Designing a nanobody against an XRE-family transcriptional regulator

Target, an XRE-family transcriptional regulator from Bacillota (possibly a single domain): MRSSLRKARLRAGLTQSEVARLVGLTRASYTNIERGHKNPSVVTALRIAQVLNRSVEELFSDEPPAGQAAKREANTTMDKY

Starting nanobody (VHH): QVQLVETGGGLVQAGGSLRLSCAASGNTSSIDIMGWFRQAPGKQRELVAAITRSGNPAYADSVKGRFTISRDNTKGSVYLQMNSLKPEDTAVYYCAANIPLSGDGSKRYWGRGTQVTVSS

Modelled complex:
């Protein structure tokens, strides 16, 4: 789960389907990106960031869940931001 | 509470233009994102364009390059300039405004809608 991405969407008041529509994705494709099951292209990531009025770094600095979460390390300085 | 009123709908021939306006009243200083949705007969209401308080627009692919959303924060208004209209753009267009809640959520307010009909 990309928690920063999900939070930004919820604060914008947009559903997953609505974000998908604004960035040219299927709802399923956006949902998989938000869940961390799929990585967006650079272009798609920039479009999502524009829609949610956030930086790509803020939205996508998280690793995908499970195997990708281990790459961030549980005790990283990222947990202290 | 926010109230939204759309104007500018009507009948237009394909290739023509319309400009929709939406006036917000009430607690407008708390509005964050505003947008336009549309609903064609027999279809679900769908997001067409949105614009943040800072003026960052976003569009559905089907309208990119033809529609322009803009916002006047001093008037509490949002606009949709619709150019190169197609019969497929025929729908009721709804203005929407989102107000952040405490925590991570938002509340959405809706206008009554304005009909846009594009004839071939």
């Amino acid at each position: 789960m990309r928690s920063s991405l999900r939070k930004a969407r919820l604060r914008a008041g947009l559903t997953q389907s609505e974000v998908a529509r604004l960035v040219g994705l299927t709802r399923a494709s956006y949902t998989n990106i938000e869940r961390g099951h799929k990585n967006p292209s650079v272009v798609t990531a920039l479009r999502i960031a524009q829609v949610l009025n956030r930086s790509v770094e803020e939205l996508f600095s998280d690793e995908p869940p499970a195997g990708q979460a281990a790459k961030r390390e549980a005790n990283t300085t990222m947990d202290k931001y | 509470q926010v109230q939204l009123v759309e104007t500018g709908g009507g009948l237009v021939q394909a290739g023509g233009s319309l400009r929709l306006s939406c006036a917000a009243s009430g607690n407008t200083s708390s509005i964050d994102i505003m947008g336009w949705f549309r609903q064609a007969p027999g279809k679900q209401r769908e997001l067409v364009a949105a614009i943040t308080r800072s003026g960052n627009p976003a569009y559905a692919d089907s309208v990119k390059g033809r529609f322009t959303i803009s916002r006047d924060n001093t008037k509490g208004s949002v606009y949709l300039q619709m150019n190169s209209l197609k019969p497929e753009d025929t729908a009721v267009y709804y203005c929407a405004a989102n107000i952040p809640l405490s925590g991570d959520g938002s509340k959405r307010y809706w206008g009554r809608g304005t009909q846009v009909t594009v004839s071939s």

The site includes the target's helical residues Lys7, Leu10, Arg11, Ala12, Glu18, Arg21, Leu22, Arg47 and Gln50, and its loop residues Gly13, Leu14 and Asn53. The nanobody's CDR3 lies along the target from Lys7 to Gly13 and reaches Glu18. CDR1 meets target Leu14, CDR2 meets target Leu22 and Asn53, and the framework covers target Glu18, Arg21 and Leu22.

Numbering is sequential along each chain and follows no antibody scheme. Residues below belong to the nanobody unless marked as the target's. Each variant is built on and compared with the baseline, the best design so far. All structures and outcomes here are computed predictions, with no measurements behind them.

1. Would T52Q with R108N be a step backward for this binder? Result: Yes, predicted binding worsens greatly. In the starting design, Thr52 rests against target Asn53, while Arg108 hydrogen-bonds to the target's Gly13 backbone and forms a salt bridge with its Glu18. The variant cannot be placed reliably. Short, neutral asparagine cannot supply that salt bridge, a plausible cost, though T52Q may also matter.

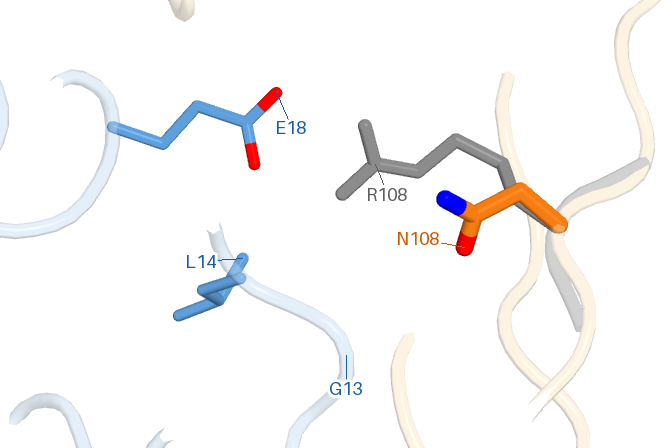
R108N laid onto the earlier pose, with the old side chain gray, the new one orange, and target Gly13, Leu14 and Glu18 blue. Throughout, dashed lines are the polar contacts of just the one model drawn; the discussion ignores those that don't recur across predictions.

2. Would swapping the baseline for the N98Q, S106L variant improve our hit? Result: No, it is a large predicted setback. Asn98 hydrogen-bonds to the target backbone at Ala12 and Gly13, and Ser106 skims the same stretch. No dependable pose emerges. A longer amide may overshoot its backbone partners, or leucine may crowd the loop.

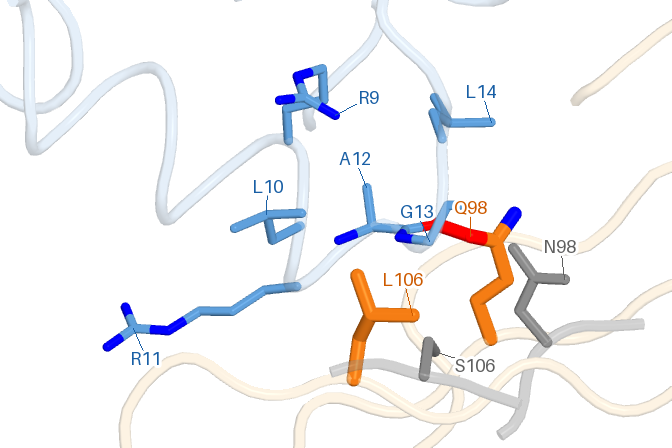
S106L and N98Q beside the target stretch from Arg9 to Leu14.

3. Does the P57K, Y59I, G105A variant show enhanced predicted affinity over the baseline? Result: No, sharply diminished. Pro57 only grazes target Gln50, as Tyr59 does target Arg21 and Leu22, and Gly105 target Leu10. Such light contacts do not explain why the variant lacks a reliable pose.

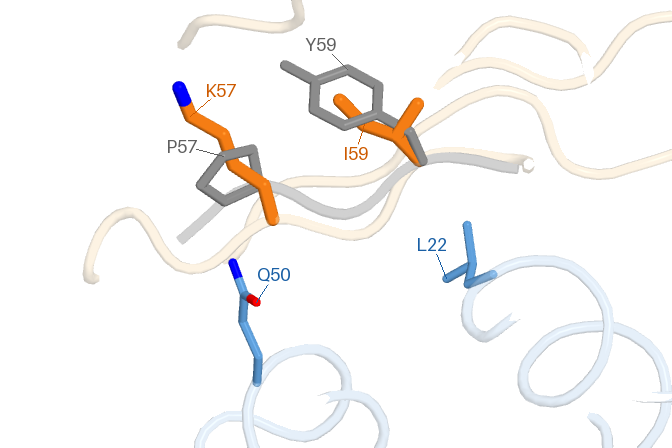
Y59I and P57K laid onto the earlier pose, near target Leu22 and Gln50.

4. Would S54L with N98H set the binder back? Result: Yes, modelled binding is far worse. Ser54 lies lightly against target Asn53, and the variant's placement is uncertain. A histidine ring may not reproduce Asn98's hydrogen bonds to the target backbone. That fits the N98Q variant too, although neither mutation is tested alone.

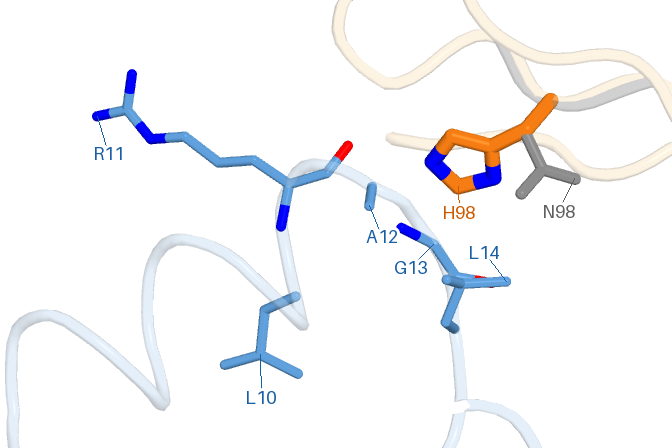
N98H laid onto the earlier pose, beside target Leu10 to Leu14.

5. Would trading the baseline for the T52N, D104Y variant improve our hit? Result: Yes, a large predicted improvement. Asn52 keeps the packing against target Asn53 and adds a hydrogen bond to the target's Gln50 backbone. Tyr104 retains the backbone bond to target Arg11 and the contact with target Lys7, and also reaches target Leu10. Its ring plausibly suits the nonpolar parts of lysine and leucine. Ala50 now meets target Leu22. Either mutation could drive the gain, and both enter the baseline.

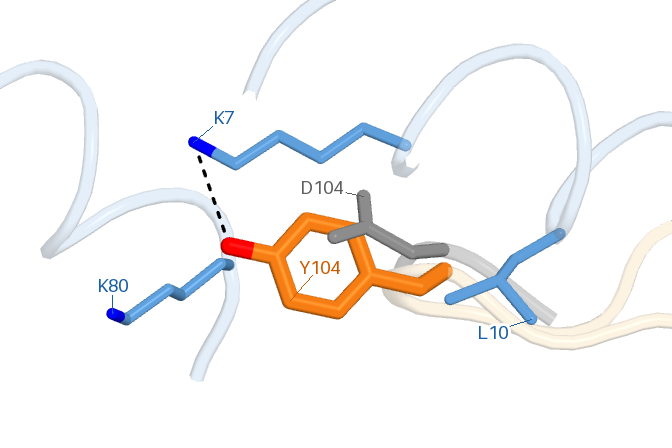
D104Y with target Lys7, Leu10 and Lys80, the old binder laid onto the new pose.

6. Does the N52R, S54N, P100G variant have higher predicted affinity than the baseline? Result: No, much lower. Arg52 bonds to the target backbone at Val51 and Leu52 instead of Gln50, while Asn54 keeps serine's hydrogen bond to target Asn53. Gly100 gives up proline's packing against target Arg11, perhaps also loosening CDR3. New hydrogen bonds form elsewhere, but Ile33, Ala50 and Leu101 lose contacts with target Leu14, Leu22 and Arg11, respectively.

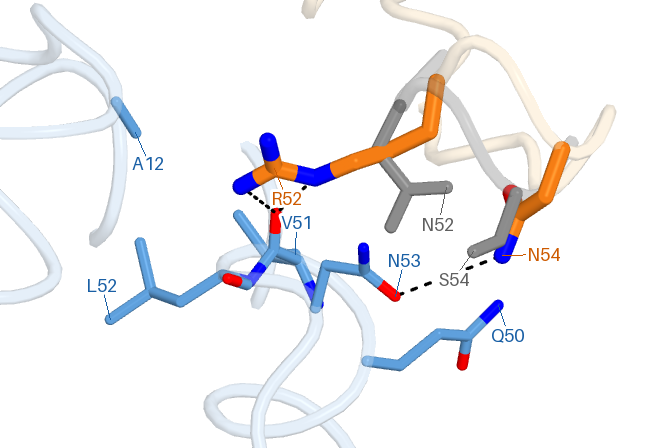
N52R and S54N with target Gln50, Val51, Leu52 and Asn53.

7. Would N52D with Y104Q be a step backward? Result: Yes, computed binding falls steeply. Asp52 hydrogen-bonds to target Asn53 and loses the bond to the target's Gln50 backbone, which Asn56 takes up. Gln104 merely brushes target Lys7 and Leu10, where tyrosine packs. Ser54 also loses its bond to target Asn53. Poorer packing is a likely contributor.

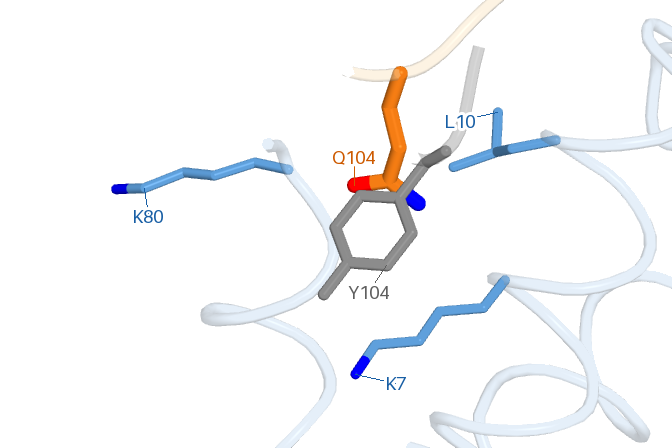
Y104Q with target Lys7, Leu10 and Lys80.

8. Would replacing the baseline with the G105S, S106A variant improve our hit? Result: Yes, an improvement is predicted. Before and after, position 105 skims target Leu10 and Arg11, and position 106 skims target Leu10 to Gly13, so the contacts offer no explanation. Replacing glycine might steady the loop. Both mutations are carried forward.

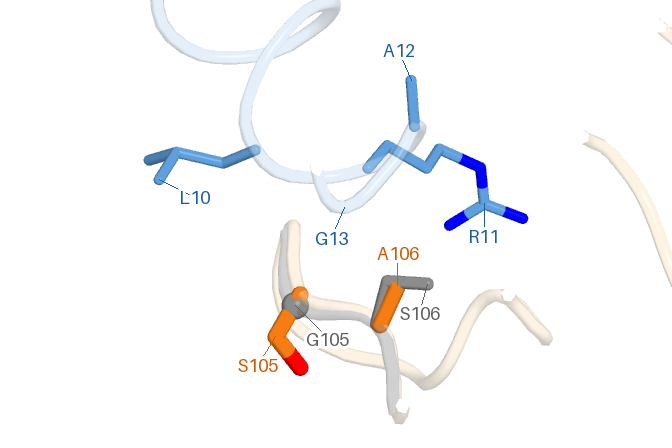
S106A and G105S beside target Leu10, Arg11, Ala12 and Gly13.

9. Does the I33L, I99V variant show enhanced modelled affinity? Result: No, comparable. Leu33 packs against target Leu14 as isoleucine does, and neither residue at 99 has a lasting target contact. These conservative hydrophobic swaps appear tolerated, but the baseline stays unchanged.

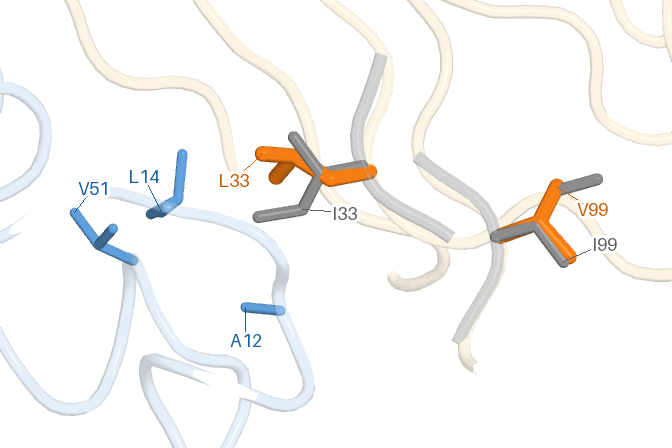
I33L and I99V with target Ala12, Leu14 and Val51.

10. Would I33L, M34F and G103A together be a step backward? Result: No, a predicted step forward. Leu33 preserves the contact with target Leu14, position 34 stays off the target, and Ala103 gains a faint touch on target Lys7 and Arg11. Since I33L brings no gain alongside I99V, internal packing by Phe34 or loop stiffening by Ala103 may contribute, but neither is isolated. All three join the baseline.

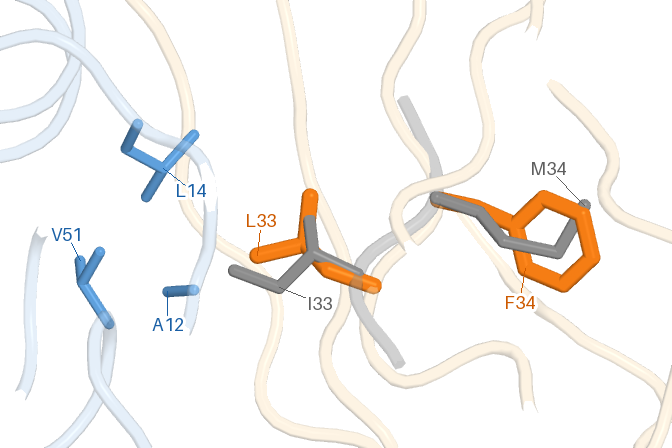
I33L and M34F with target Ala12, Leu14 and Val51.

11. Would switching to the A50V, A58K, N98Q variant improve our hit? Result: No, a major setback is predicted. Ala50 and Ala58 both sit against target Leu22, and Asn98 holds the target backbone at Ala12 and Gly13. The variant finds no convincing pose. Larger side chains may crowd target Leu22, and glutamine may again miss the backbone bonds.

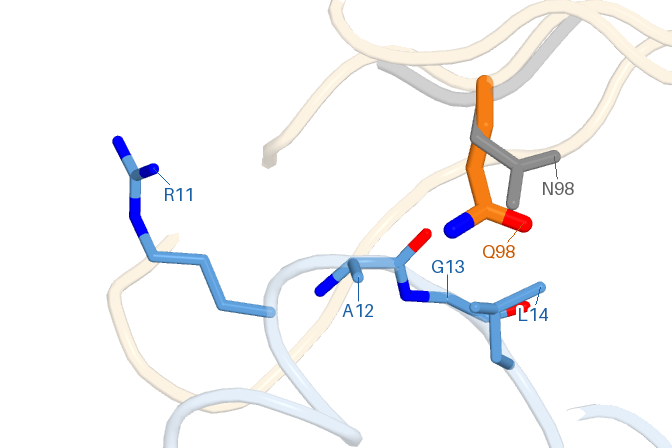
N98Q laid onto the earlier pose, beside target Arg11 to Leu14.

12. Is the S105H, R108M variant expected to bind more tightly than the baseline? Result: No, far more weakly. Ser105 makes only glancing contact, whereas Arg108 ties the target's Gly13 backbone and Glu18 to CDR3. The new contacts are unknown because the pose is unreliable. Methionine offers length without charge or side-chain hydrogen-bond donors, so losing arginine is a reasonable suspect.

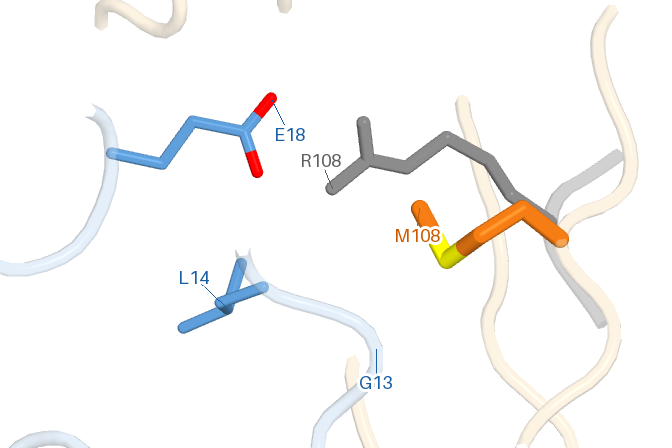
R108M with target Gly13, Leu14 and Glu18.

13. Would Y59D, S105N and R108Q move the binder backward? Result: Yes, predicted binding is much worse. Positions 59 and 105 remain marginal contacts. Gln108 only grazes target Gly13, losing both the hydrogen bond there and the salt bridge to target Glu18. The pose shifts, and Leu47 loses its backbone hydrogen bond to target Arg21. Together with the asparagine and methionine variants, this suggests that the charge at 108 matters, though each carries other mutations.

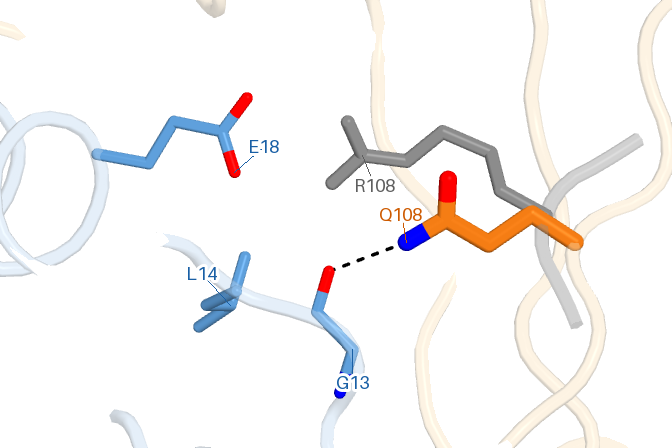
R108Q with target Gly13, Leu14 and Glu18.

14. Would adopting the N52M, S54H, N56Q variant improve our hit? Result: No, the prediction is a lateral change. Met52 packs against target Leu52 and Asn53 without asparagine's backbone bond, and His54 loses the hydrogen bond to target Asn53. Ala50 leaves target Leu22. In exchange, Gln56 settles against target Gln50, Pro57 gains a backbone hydrogen bond to it, and Asp61 forms a salt bridge with target Arg47. Gains and losses seem to cancel, and the baseline stands.

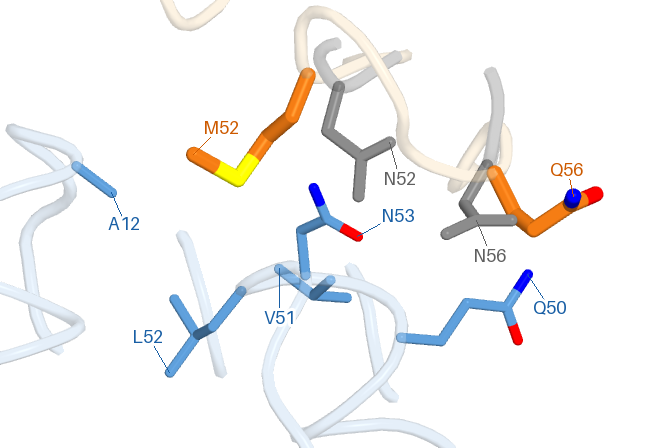
N52M and N56Q with target Gln50, Val51, Leu52 and Asn53.

15. Does the N52D, A106V variant show enhanced computed affinity? Result: No, greatly diminished. Asn52 normally engages target Gln50 and Asn53, while Ala106 skims target Leu10 to Gly13. No trustworthy pose results. Aspartate's side chain cannot donate a hydrogen bond as asparagine's does, and branched valine may fit poorly so near the target backbone.

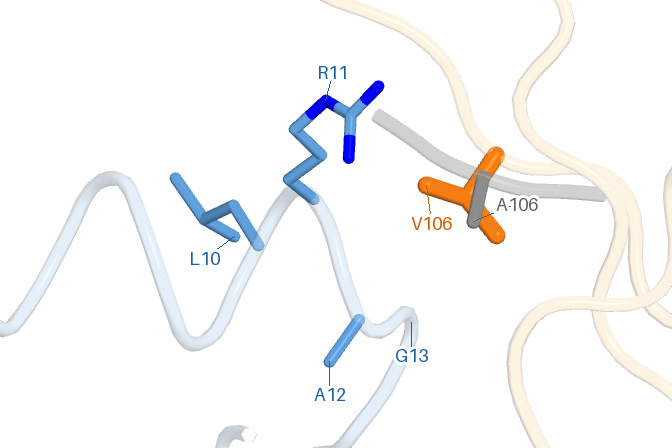
A106V laid onto the earlier pose, beside target Leu10 to Gly13.

16. Would S54L with Y59R be a step backward? Result: Yes, predicted binding worsens. Leu54 replaces serine's hydrogen bond to target Asn53 with simple packing, while Arg59, like tyrosine, scarcely meets target Arg21 and Leu22. The lost bond may be the cost, as may a positive charge near target Arg21.

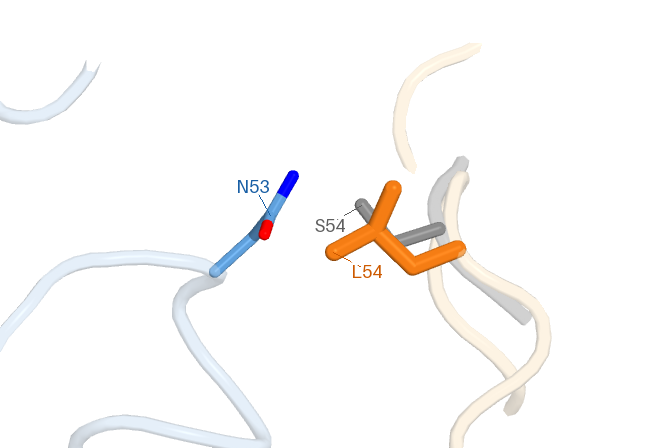
S54L with target Asn53.

17. Would exchanging the baseline for the S102T, A106P variant improve our hit? Result: No, it is a severe modelled setback. Position 102 loses its light touch on target Arg11, position 106 withdraws from target Leu10 to Gly13, and Pro100 no longer packs against target Arg11. The new proline's restricted backbone may reshape CDR3.

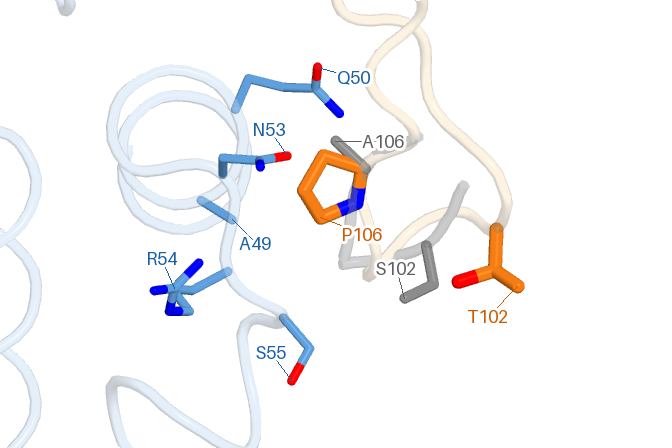
A106P and S102T, the old binder laid onto the new pose, with target Gln50, Asn53 and Arg54 among the residues drawn.

18. Does the P100V, S102R variant gain predicted affinity over the baseline? Result: No, it loses a great deal. Val100 still packs against target Arg11, and Arg102 gives up only serine's faint contact with that residue. The contacts do not account for so large a drop. Lost proline rigidity or added positive charge could be involved.

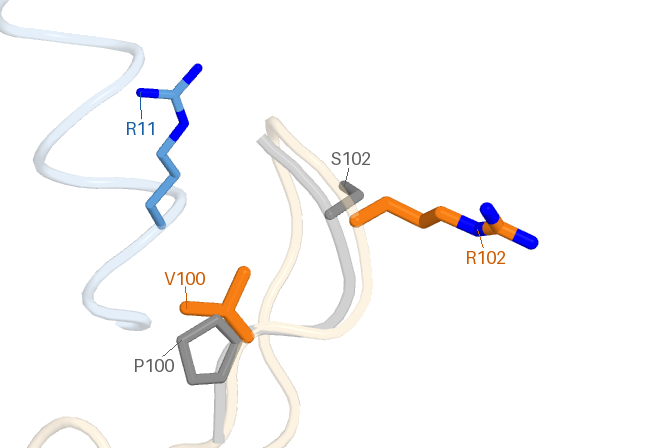
P100V and S102R with target Arg11.

19. Would S102R with A103G be a step backward? Result: No, in the prediction it is more like standing still. Ser102 brushes target Arg11, and Ala103 brushes target Lys7 and Arg11, while neither replacement holds a target contact. These touches seem dispensable. Tolerance of S102R here points toward P100V as the likelier problem in the previous variant. The baseline is kept.

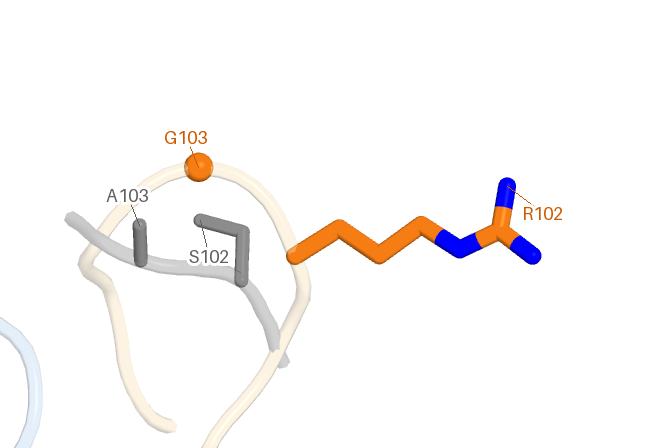
A103G and S102R, the old binder laid onto the new pose, with no target residue close enough to draw.

The best design overall is variant 10, which carries I33L, M34F, T52N, G103A, D104Y, G105S and S106A. It is predicted to bind far better than the starting nanobody, and its interface is modelled with confidence.

Final sequence: QVQLVETGGGLVQAGGSLRLSCAASGNTSSIDLFGWFRQAPGKQRELVAAINRSGNPAYADSVKGRFTISRDNTKGSVYLQMNSLKPEDTAVYYCAANIPLSAYSAKRYWGRGTQVTVSS

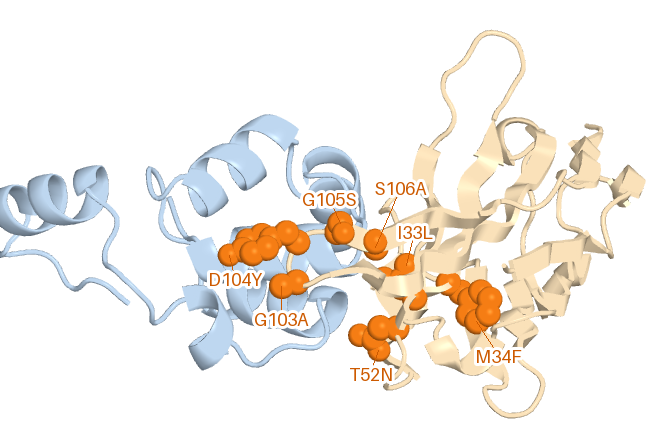
The whole final complex, with the target pale blue, the binder pale orange, and side chains that differ from the start as orange spheres.

What does this target want from a binder? Because mutations always come in groups, preferences at single positions are inferences. In CDR3, the predictions favor a short amide, Asn98, against the target's Ala12 and Gly13 backbone, and a long, positive Arg108 reaching its Gly13 and Glu18. They also favor Pro100 against target Arg11, aromatic Tyr104 against target Lys7, and small residues, serine and alanine, at 105 and 106.

In CDR2, they favor an uncharged residue at 52, with Asn52 and Ser54 supplying hydrogen bonds to target Gln50 and Asn53, although an arrangement built around Met52 does comparably. The best design also keeps an aliphatic side chain at 33 against target Leu14 and small alanines at 50 and 58 against target Leu22. Framework residues Phe37, Glu46, Leu47 and Ala60 cover target Glu18, Arg21 and Leu22, with alternatives untested.

The predictions disfavor variants that replace Asn98, Pro100 or Arg108, put a charge at 52, or place leucine, valine or proline at 106. Every variant that replaces Tyr59 also fares worse, so a light contact is no guarantee that a position is free to change.